# A minibinder against a tapeworm HMG box protein

The target is an HMG box domain-containing protein from Schistocephalus solidus.

Target sequence: MHFHEVKAGNPDLKAPDVLKKLSQMYKAIPAAELEKLNLEIVADHNPKSESEKLEQRKKILFARKHGLPKSPPITAYQVYIMEQLSGNKGTPINAMALKFVETSKAWNLLSQQSKEKYIVQAMENKLTFLRALKQWAEEKEIQFSKRISVLSNRLFAKHQRIEAKRLKESKAAPRT

Starting minibinder: GLSKKEKLKAFVNTIIDLLRKDASPDSKELLKALEAFAEEMNDLPFDEEDEDEDEEFDDPRYFFREMGEVFLRLIQ

The two are predicted to dock like this:
């Protein structure tokens, strides 16, 4: 928390290496161990009902209609994939899948020096996204959170209060 | 037309099929990661609305969520 920006004071030792290590660890984790990790995470949270998931989805879509920023690629691998494959609109899914496999192999062949610009871009994308979220929250006059679900809940609740107040004022307006 | 979730499933499954035909060690590692991602995708409503489990950017579950967003951008 509070210092993804303060991690910048030690970025060459932490941010690039941590992102690379996490990406490699997830790619290398055996399926059984990954399933165990997912089960432990689910056990730490109350599972959401289908109704609760639907309500959260509605609130996120509402926030996006009101300008909620969309997440950019935030890992070096994602930045590379998007750089190499963006601009292929209209390409059939099967052809895009082939292009993705070829591009993923090319990523594995890149030297660490060649990967460094994507690591830097990913860190910049994270910071830019957080700034966009802070600016959006300020514009909407809601409290900032880095969690999209929390921001979406806050915007929705504020709009419900505004709508209720507007309905009361509309019914009272003809007094004069 | 196909929904975003249906397009994402088709895209990921096609990649998995391609990787299963490839014998390289890098393809096997990516295949294992994508099979785990696809299982998570089938068991959870994995789309842009599942971002509420993000507590930190370094959370391993964040990687899988963000890969879904990348895939959606690629197939649109």
């Amino acid at each position: 928390m509070h210092f993804h920006e303060v991690k910048a004071g030690n970025p060459d030792l932490k941010a690039p290496d941590v992102l690379k290590k996490l990406s490699q660890m997830y790619k290398a984790i055996p399926a059984a161990e990954l399933e165990k990790l997912n089960l432990e995470i689910v056990a730490d949270h109350n599972p959401k009902s289908e109704s609760e998931k639907l309500e959260q989805r509605k609130k996120i879509l509402f926030a996006r209609k009101h300008g909620l920023p969309k997440s950019p690629p935030i890992t070096a691998y994602q930045v590379y994939i998007m750089e190499q494959l963006s601009g292929n609109k209209g390409t059939p899914i099967n052809a895009m899948a082939l292009k993705f496999v070829e591009t993923s192999k090319a990523w594995n062949l890149l030297s660490q020096q060649s990967k460094e610009k994507y690591i830097v871009q990913a860190m910049e994308n994270k910071l830019t996204f957080l700034r966009a979220l802070k600016q959006w929250a300020e514009e909407k006059e809601i409290q900032f959170s880095k969690r999209i679900s929390v921001l979406s809940n806050r915007l929705f609740a504020k709009h419900q209060r505004i709508e209720a107040k507007r309905l009361k004022e509309s019914k009272a307006a003809p007094r004069t | 037309g196909l929904s975003k979730k249906e397009k994402l499933k088709a895209f990921v499954n096609t990649i998995i099929d391609l990787l299963r035909k490839d014998a390289s060690p890098d393809s096997k590692e990516l295949l294992k990661a994508l099979e785990a991602f696809a299982e998570e995708m089938n068991d959870l409503p994995f789309d842009e609305e599942d971002e509420d489990e993000d507590e930190e950017f370094d959370d391993p579950r964040y990687f899988f969520r963000e890969m879904g967003e990348v895939f959606l951008r690629l197939i649109q």

However plausible they look, the structures and binding effects here are all computed predictions, not measurements.

## The middle loop and the start of helix 3

The first mutant, L44R with E49D, appears to have no effect on predicted binding. In the binder's middle loop, L44 has no steady contact, and the arginine replacing it sits near the like charge of target R57. Position 49 only grazes target L61 with either acid. The pose shifts, but the starting design stays the incumbent.

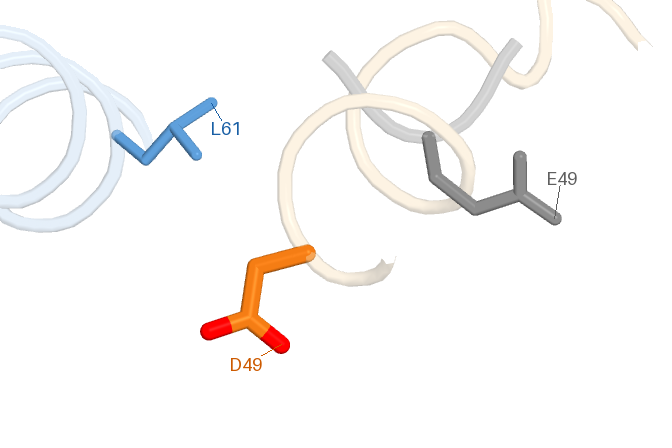
E49D near target L61, with the old binder laid onto the new pose; close-ups show old side chains in gray, new ones in orange and target residues in blue. In every panel, a dashed line is a polar contact in that particular model; the text counts only contacts that most of the models share.

It seems that P60A and R61K, placed in the incumbent's helix 3, are inconsequential for predicted binding. Neither proline nor alanine at 60 holds on to the target. R61 brushes target H45, while K61, in a shifted pose, brushes target Q56, I60 and I148. With so little contact at stake, the incumbent stands.

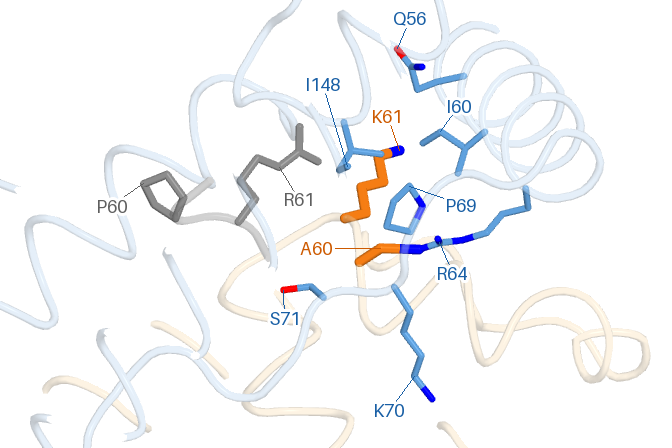
R61K and P60A with target Q56, I60 and I148, the old binder laid onto the new pose.

## Helix 1 and the surface around target A97

With I15F and P60K in place, the target is predicted to be engaged far worse than by the incumbent. I15, in helix 1, normally rests against target A97 and F100, but this mutant cannot be placed on the target with any confidence. A phenylalanine ring may be too bulky there, though the new charge at 60 could also be responsible. Both replacements are dropped.

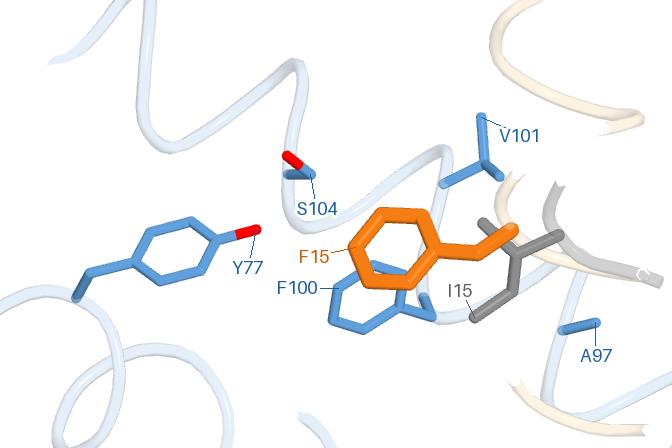
I15F beside target A97, F100 and V101, the mutant laid onto the earlier design's pose.

The computed binding call for T14S with E49D is essentially no change. T14, in helix 1, hydrogen-bonds to target N94 and packs against N94 and A97. Serine keeps the hydroxyl and its bond but gives up the methyl group and the packing, while D49 drifts off target L61. Those lost contacts seem to matter little, and the incumbent remains.

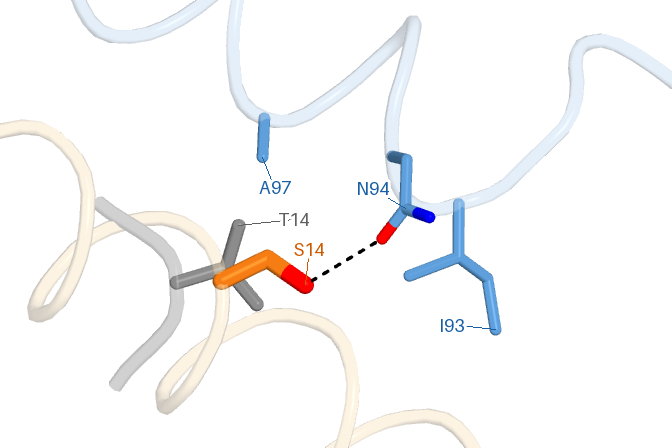
T14S with target I93, N94 and A97.

## Helix 3 and the patch around target Y77

The F63K mutant is expected to leave this binder better able to bind the target. F63, in helix 3, has no steady partner, whereas K63 lies against target Y77, plausibly because a long, flexible side chain can reach the ring. The pose also moves: binder S27 gains a hydrogen bond to target K105, binder D43 forms a salt bridge with target R57, and binder T14 loses its bond to target N94. The benefit may come partly from that repositioning. F63K joins the incumbent.

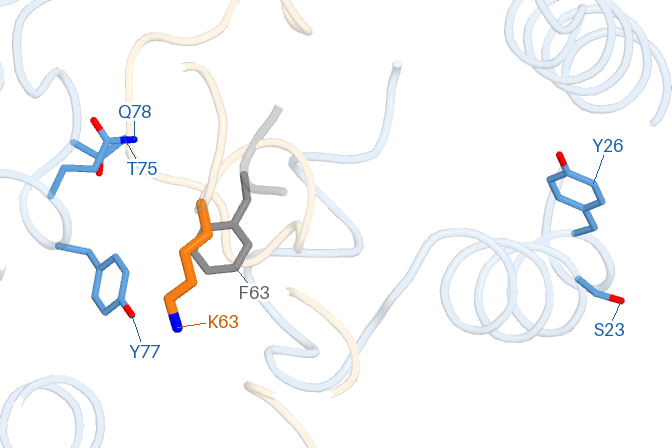
F63K with target T75, Y77 and Q78.

Here is the call for E51L with R73N: predicted binding is up. The loop's E51 packs against target K146, but L51 has no steady contact, and in helix 3 the shorter N73 touches target M82 just as arginine does. As the binder resettles, its P45 takes over from D43 against target R57, and its R65 no longer sits near the like charge of target K126. Relieving that repulsion may help, though the contacts offer no clear explanation. Both replacements are carried forward.

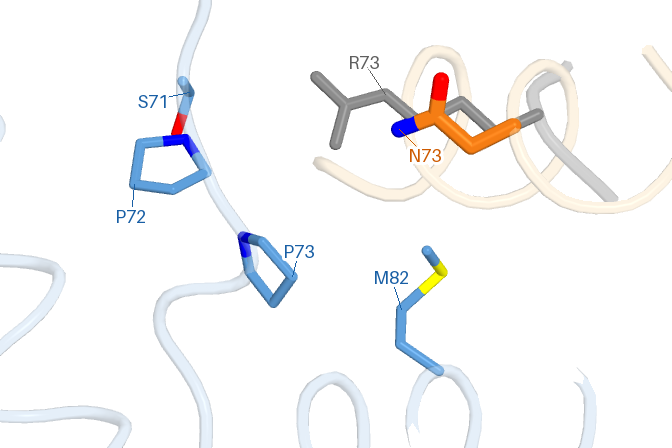
R73N with target S71, P72, P73 and M82.

The pair L18I and K63A appears to impair predicted binding. In helix 1, isoleucine meets the same target residues as leucine: A97, L98 and V101. Alanine at 63, however, falls short of target Y77, which binder M67 now touches instead. Binder F11 also leaves target F100, and binder L44 leaves target K53. Losing the lysine is a plausible cause, but L18I cannot be cleared, and neither is kept.

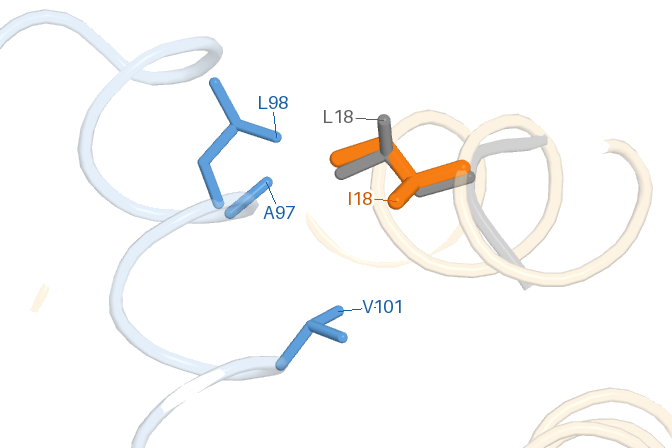
L18I against target A97, L98 and V101, the old binder laid onto the new pose.

It seems that M67Q and E69W, both in helix 3, are favorable to predicted binding. M67 leans on target Q78, while Q67 packs against target Y77 and hydrogen-bonds to it. E69 gives up a salt bridge with target K70, and W69 spreads across target P72, P73, Q78 and M82, with a hydrogen bond to the backbone of target S71. Tryptophan seems well suited here, offering a flat face for prolines and a ring NH for the backbone.

In the new pose, binder E66 also hydrogen-bonds to target T75 and packs against T75 and Y77, although binder F11, L18 and P45 each lose some packing. The credit cannot be divided between the replacements, and both enter the incumbent.

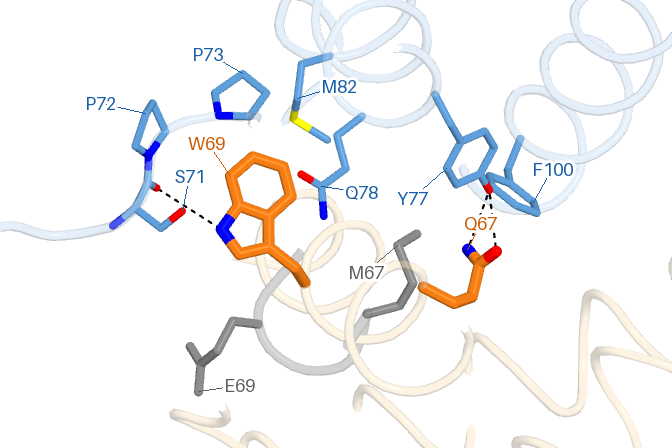
E69W and M67Q with target S71, P72, P73, Y77, Q78 and M82, the old binder laid onto the new pose.

With D43K and N73R in place, the target is expected to be engaged worse than by the incumbent. D43, in helix 2, now only skims target E50, and lysine finds no steady partner. Arginine at 73 keeps the contact with target M82, but trades N73's backbone hydrogen bond with target K89 for a bond to the backbone of target S71. Both replacements add positive charge against a target rich in lysine and arginine, which may explain the decline. Neither is adopted.

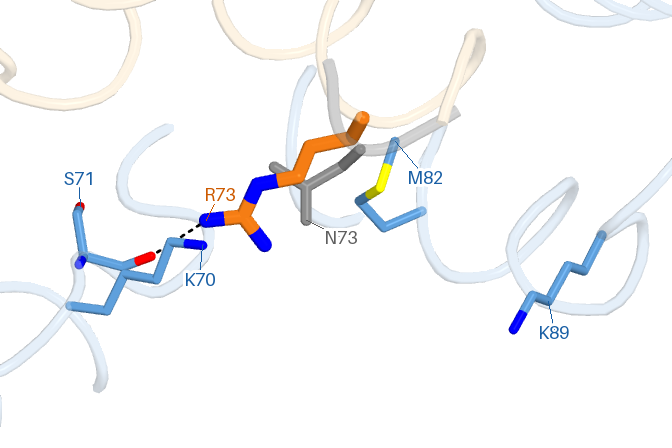
N73R with target K70, S71, M82 and K89.

The computed binding call for E48P with E66Q is a loss. The loop's E48 packs against target I60 and forms a salt bridge with target R64, and proline does neither. In helix 3, E66 hydrogen-bonds to target T75 and, through the backbone, to target Q78; Q66 makes only glancing contacts. Binder Q67 and S27 also lose their bonds to target Y77 and K105. New hydrogen bonds from the loop apparently fail to compensate, so both acids stay.

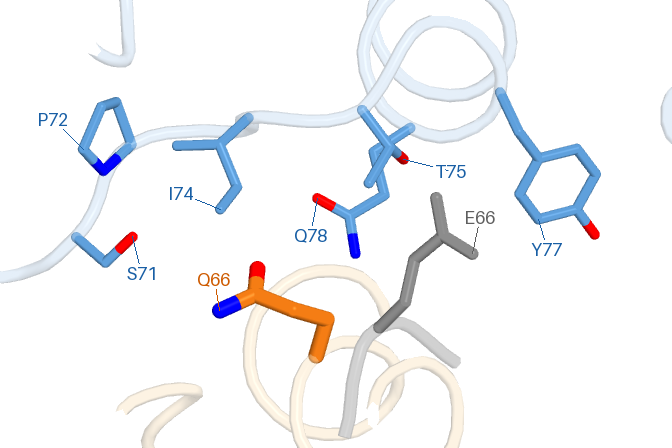
E66Q with target T75, Y77 and Q78.

The mutant carrying D43S and Q67N is predicted to leave the binder less able to bind. Serine loses D43's faint touch on target E50, while N67 still packs against and hydrogen-bonds to target Y77. But binder V70 comes off Y77 and binder L74 off target M96, even as the loop gains bonds to target R57. The shorter amide may pull helix 3 out of position, though D43S could contribute. The incumbent is unchanged.

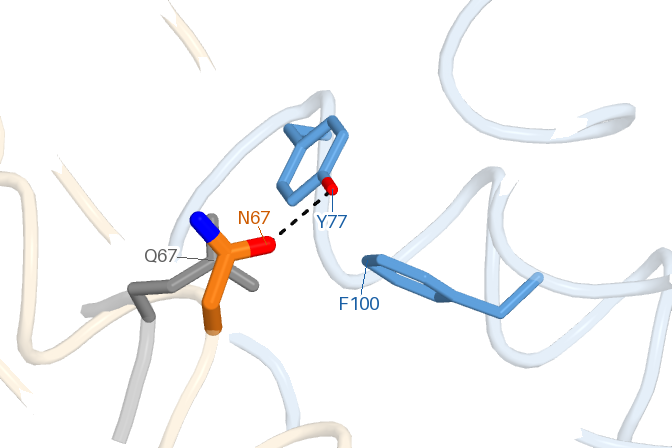
Q67N with target Y77 and F100.

## The loop and the edges of the interface

Here is the call for L51K with Q76W: predicted binding is down sharply. L51 now just grazes target I74, and lysine grazes I74 and T75. At the binder's C terminus, Q76 and W76 both brush target K89. The pose shifts and binder A10 gains packing on target I93, but these contacts do not explain so large a drop. Both replacements are discarded.

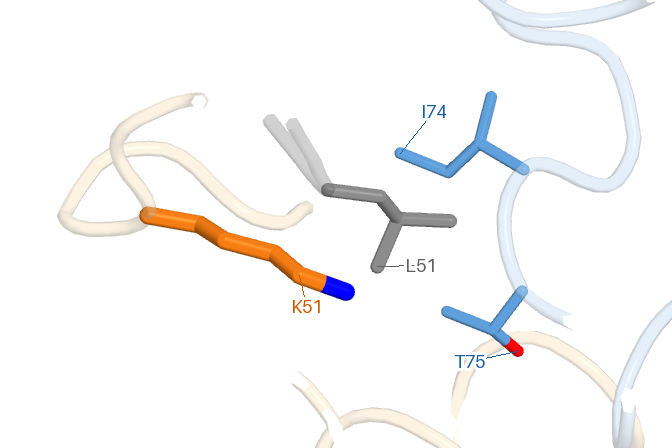
L51K near target I74 and T75, the old binder laid onto the new pose.

Together, L19K and P45L appear to impair predicted binding severely. In the incumbent, L19 of helix 1 packs against target V101, and the loop's P45 against target L54. The mutant has no reliable bound arrangement. Lysine may put a charge on a hydrophobic surface, and losing proline may loosen the loop; either could be the cause. Neither goes forward.

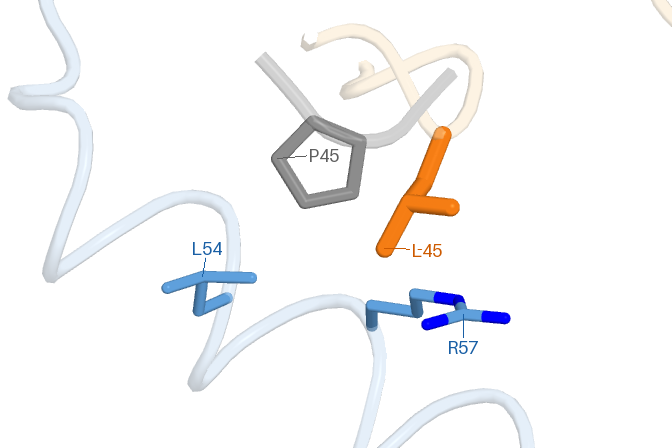
P45L near target L54 and R57, the mutant laid onto the earlier design's pose.

It seems that L44R alone, placed in the incumbent, is unfavorable to predicted binding. L44 packs against target K53, whereas arginine makes no steady contact. Leucine can lie along a lysine's hydrocarbon stem without repelling its charged tip. The same replacement made little difference alongside E49D in the starting design, perhaps because L44 had no contact to lose there. Leucine stays.

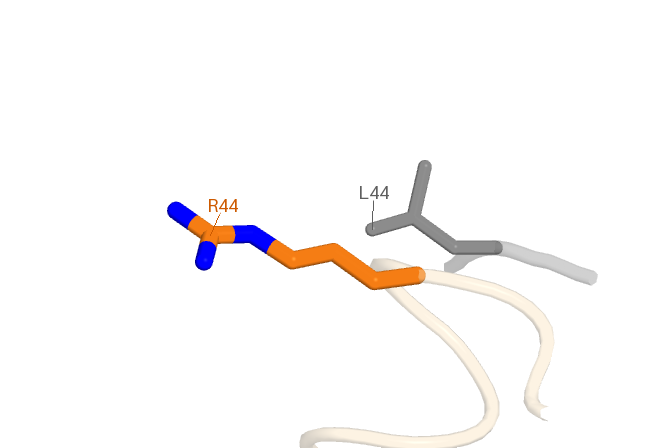
L44R, with the old binder laid onto the new pose and no target residue close enough to draw.

With L51E alone in place, the target is modelled as being engaged far worse than by the incumbent. The restored glutamate only skims target S71, F129 and I148, in place of leucine's light touch on target I74. The pose moves, and although helix 1 gains some packing, binder S27 and Q67 lose their bonds to target K105 and Y77. Since lysine at 51 also belongs to a poor mutant, an uncharged residue may help position the loop. L51 is retained.

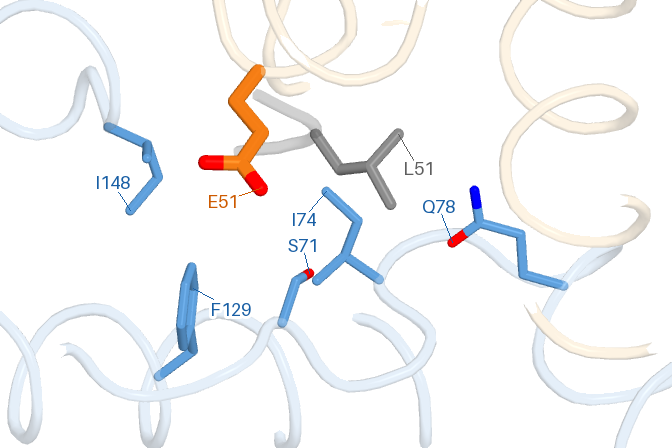
L51E with target S71, I74, F129 and I148.

The computed binding call for D54I with E66V is a large loss. The loop's D54 lightly touches target K126 and K146, and isoleucine has no steady contact. Valine at 66 cannot hydrogen-bond through its side chain and merely brushes target Q78. As in the E66Q mutant, binder Q67 loses target Y77 and binder S27 its bond to target K105. This suggests that E66 steadies the pose, though it is never replaced alone. The incumbent holds.

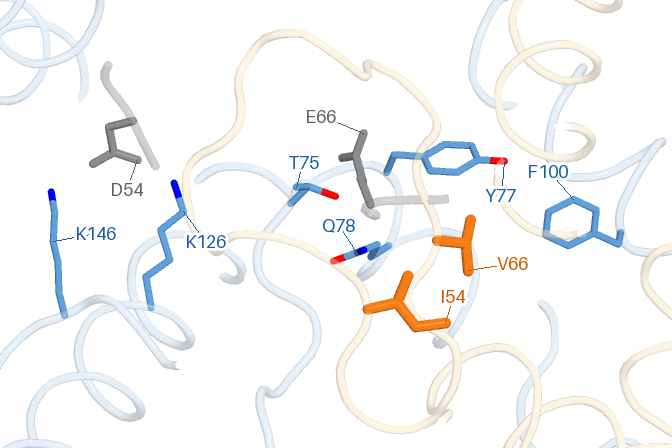
E66V and D54I with target T75, Y77, Q78, K126 and K146.

The mutant with K7A and D52K is expected to leave the binder much less able to bind. Position 7, in helix 1, only grazes target I93 with either residue. The loop's D52 sits lightly against target R147, while K52 brushes target S71 instead. Binder S27 and E66 lose bonds to target K105 and Q78, and binder L74 leaves target M96. Reversing a charge near an arginine may unsettle the pose, but K7A is not ruled out. Neither is kept.

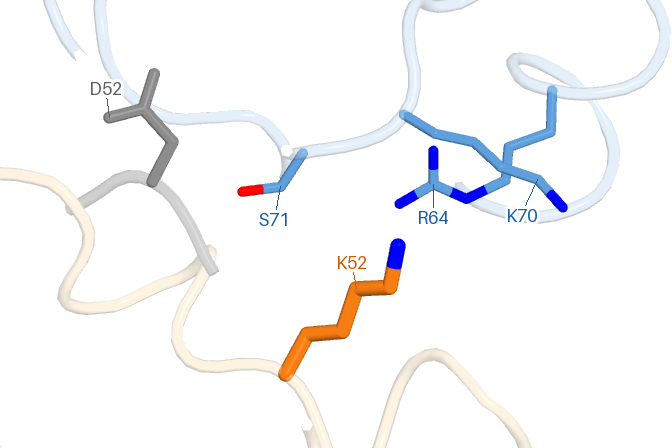
D52K with target R64, K70 and S71, the old binder laid onto the new pose.

## The whole interface

The best design carries E51L, F63K, M67Q, E69W and R73N. It is predicted to bind far better than the start, with a confidently modelled interface.

Final sequence: GLSKKEKLKAFVNTIIDLLRKDASPDSKELLKALEAFAEEMNDLPFDEEDLDEDEEFDDPRYKFREQGWVFLNLIQ

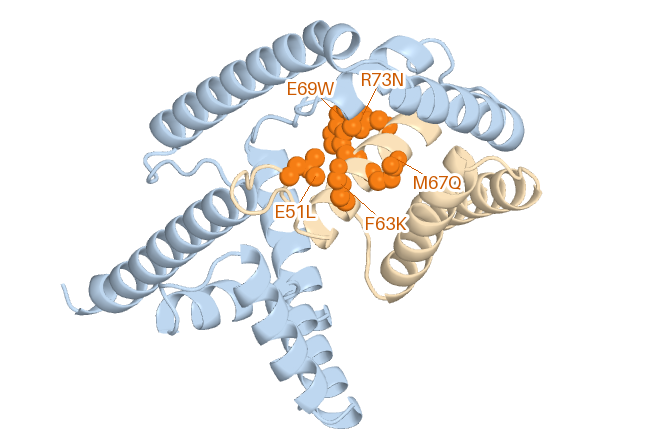
The final complex, with the target in pale blue, the binder in pale orange and side chains that differ from the start as orange spheres.

The predictions favor a binder that covers the target's hydrophobic surface from I93 to V101, here using F11, I15, L18 and L19 in helix 1 and F71 and L74 in helix 3. Beside it, binder D22 and S27 supply an acid and a hydroxyl for target K105.

Helix 3 also does best with a broad aromatic, W69, over target P72 and P73, an acid, E66, at target T75, and a long amide, Q67, at target Y77. Binder V70 and N73 pack alongside, against target I81 and M82 respectively. Lysine is favored at 63, although its contact with target Y77 is no longer a steady one in the final model.

In the loop, the predictions favor nonpolar L44 and P45 against target K53 and L54, with the acids D47, E48 and E53 facing target R57, R64 and R147. They also prefer leucine at 51, despite its scant contact.

The clearest things to avoid are arginine at 44 and glutamate at 51, each unfavorable on its own in the best design. Paired replacements also caution against extra bulk at 15, charge at 19, a shorter side chain at 67, losing the acid at 48 or 66, and lysine at 43, 51 or 52.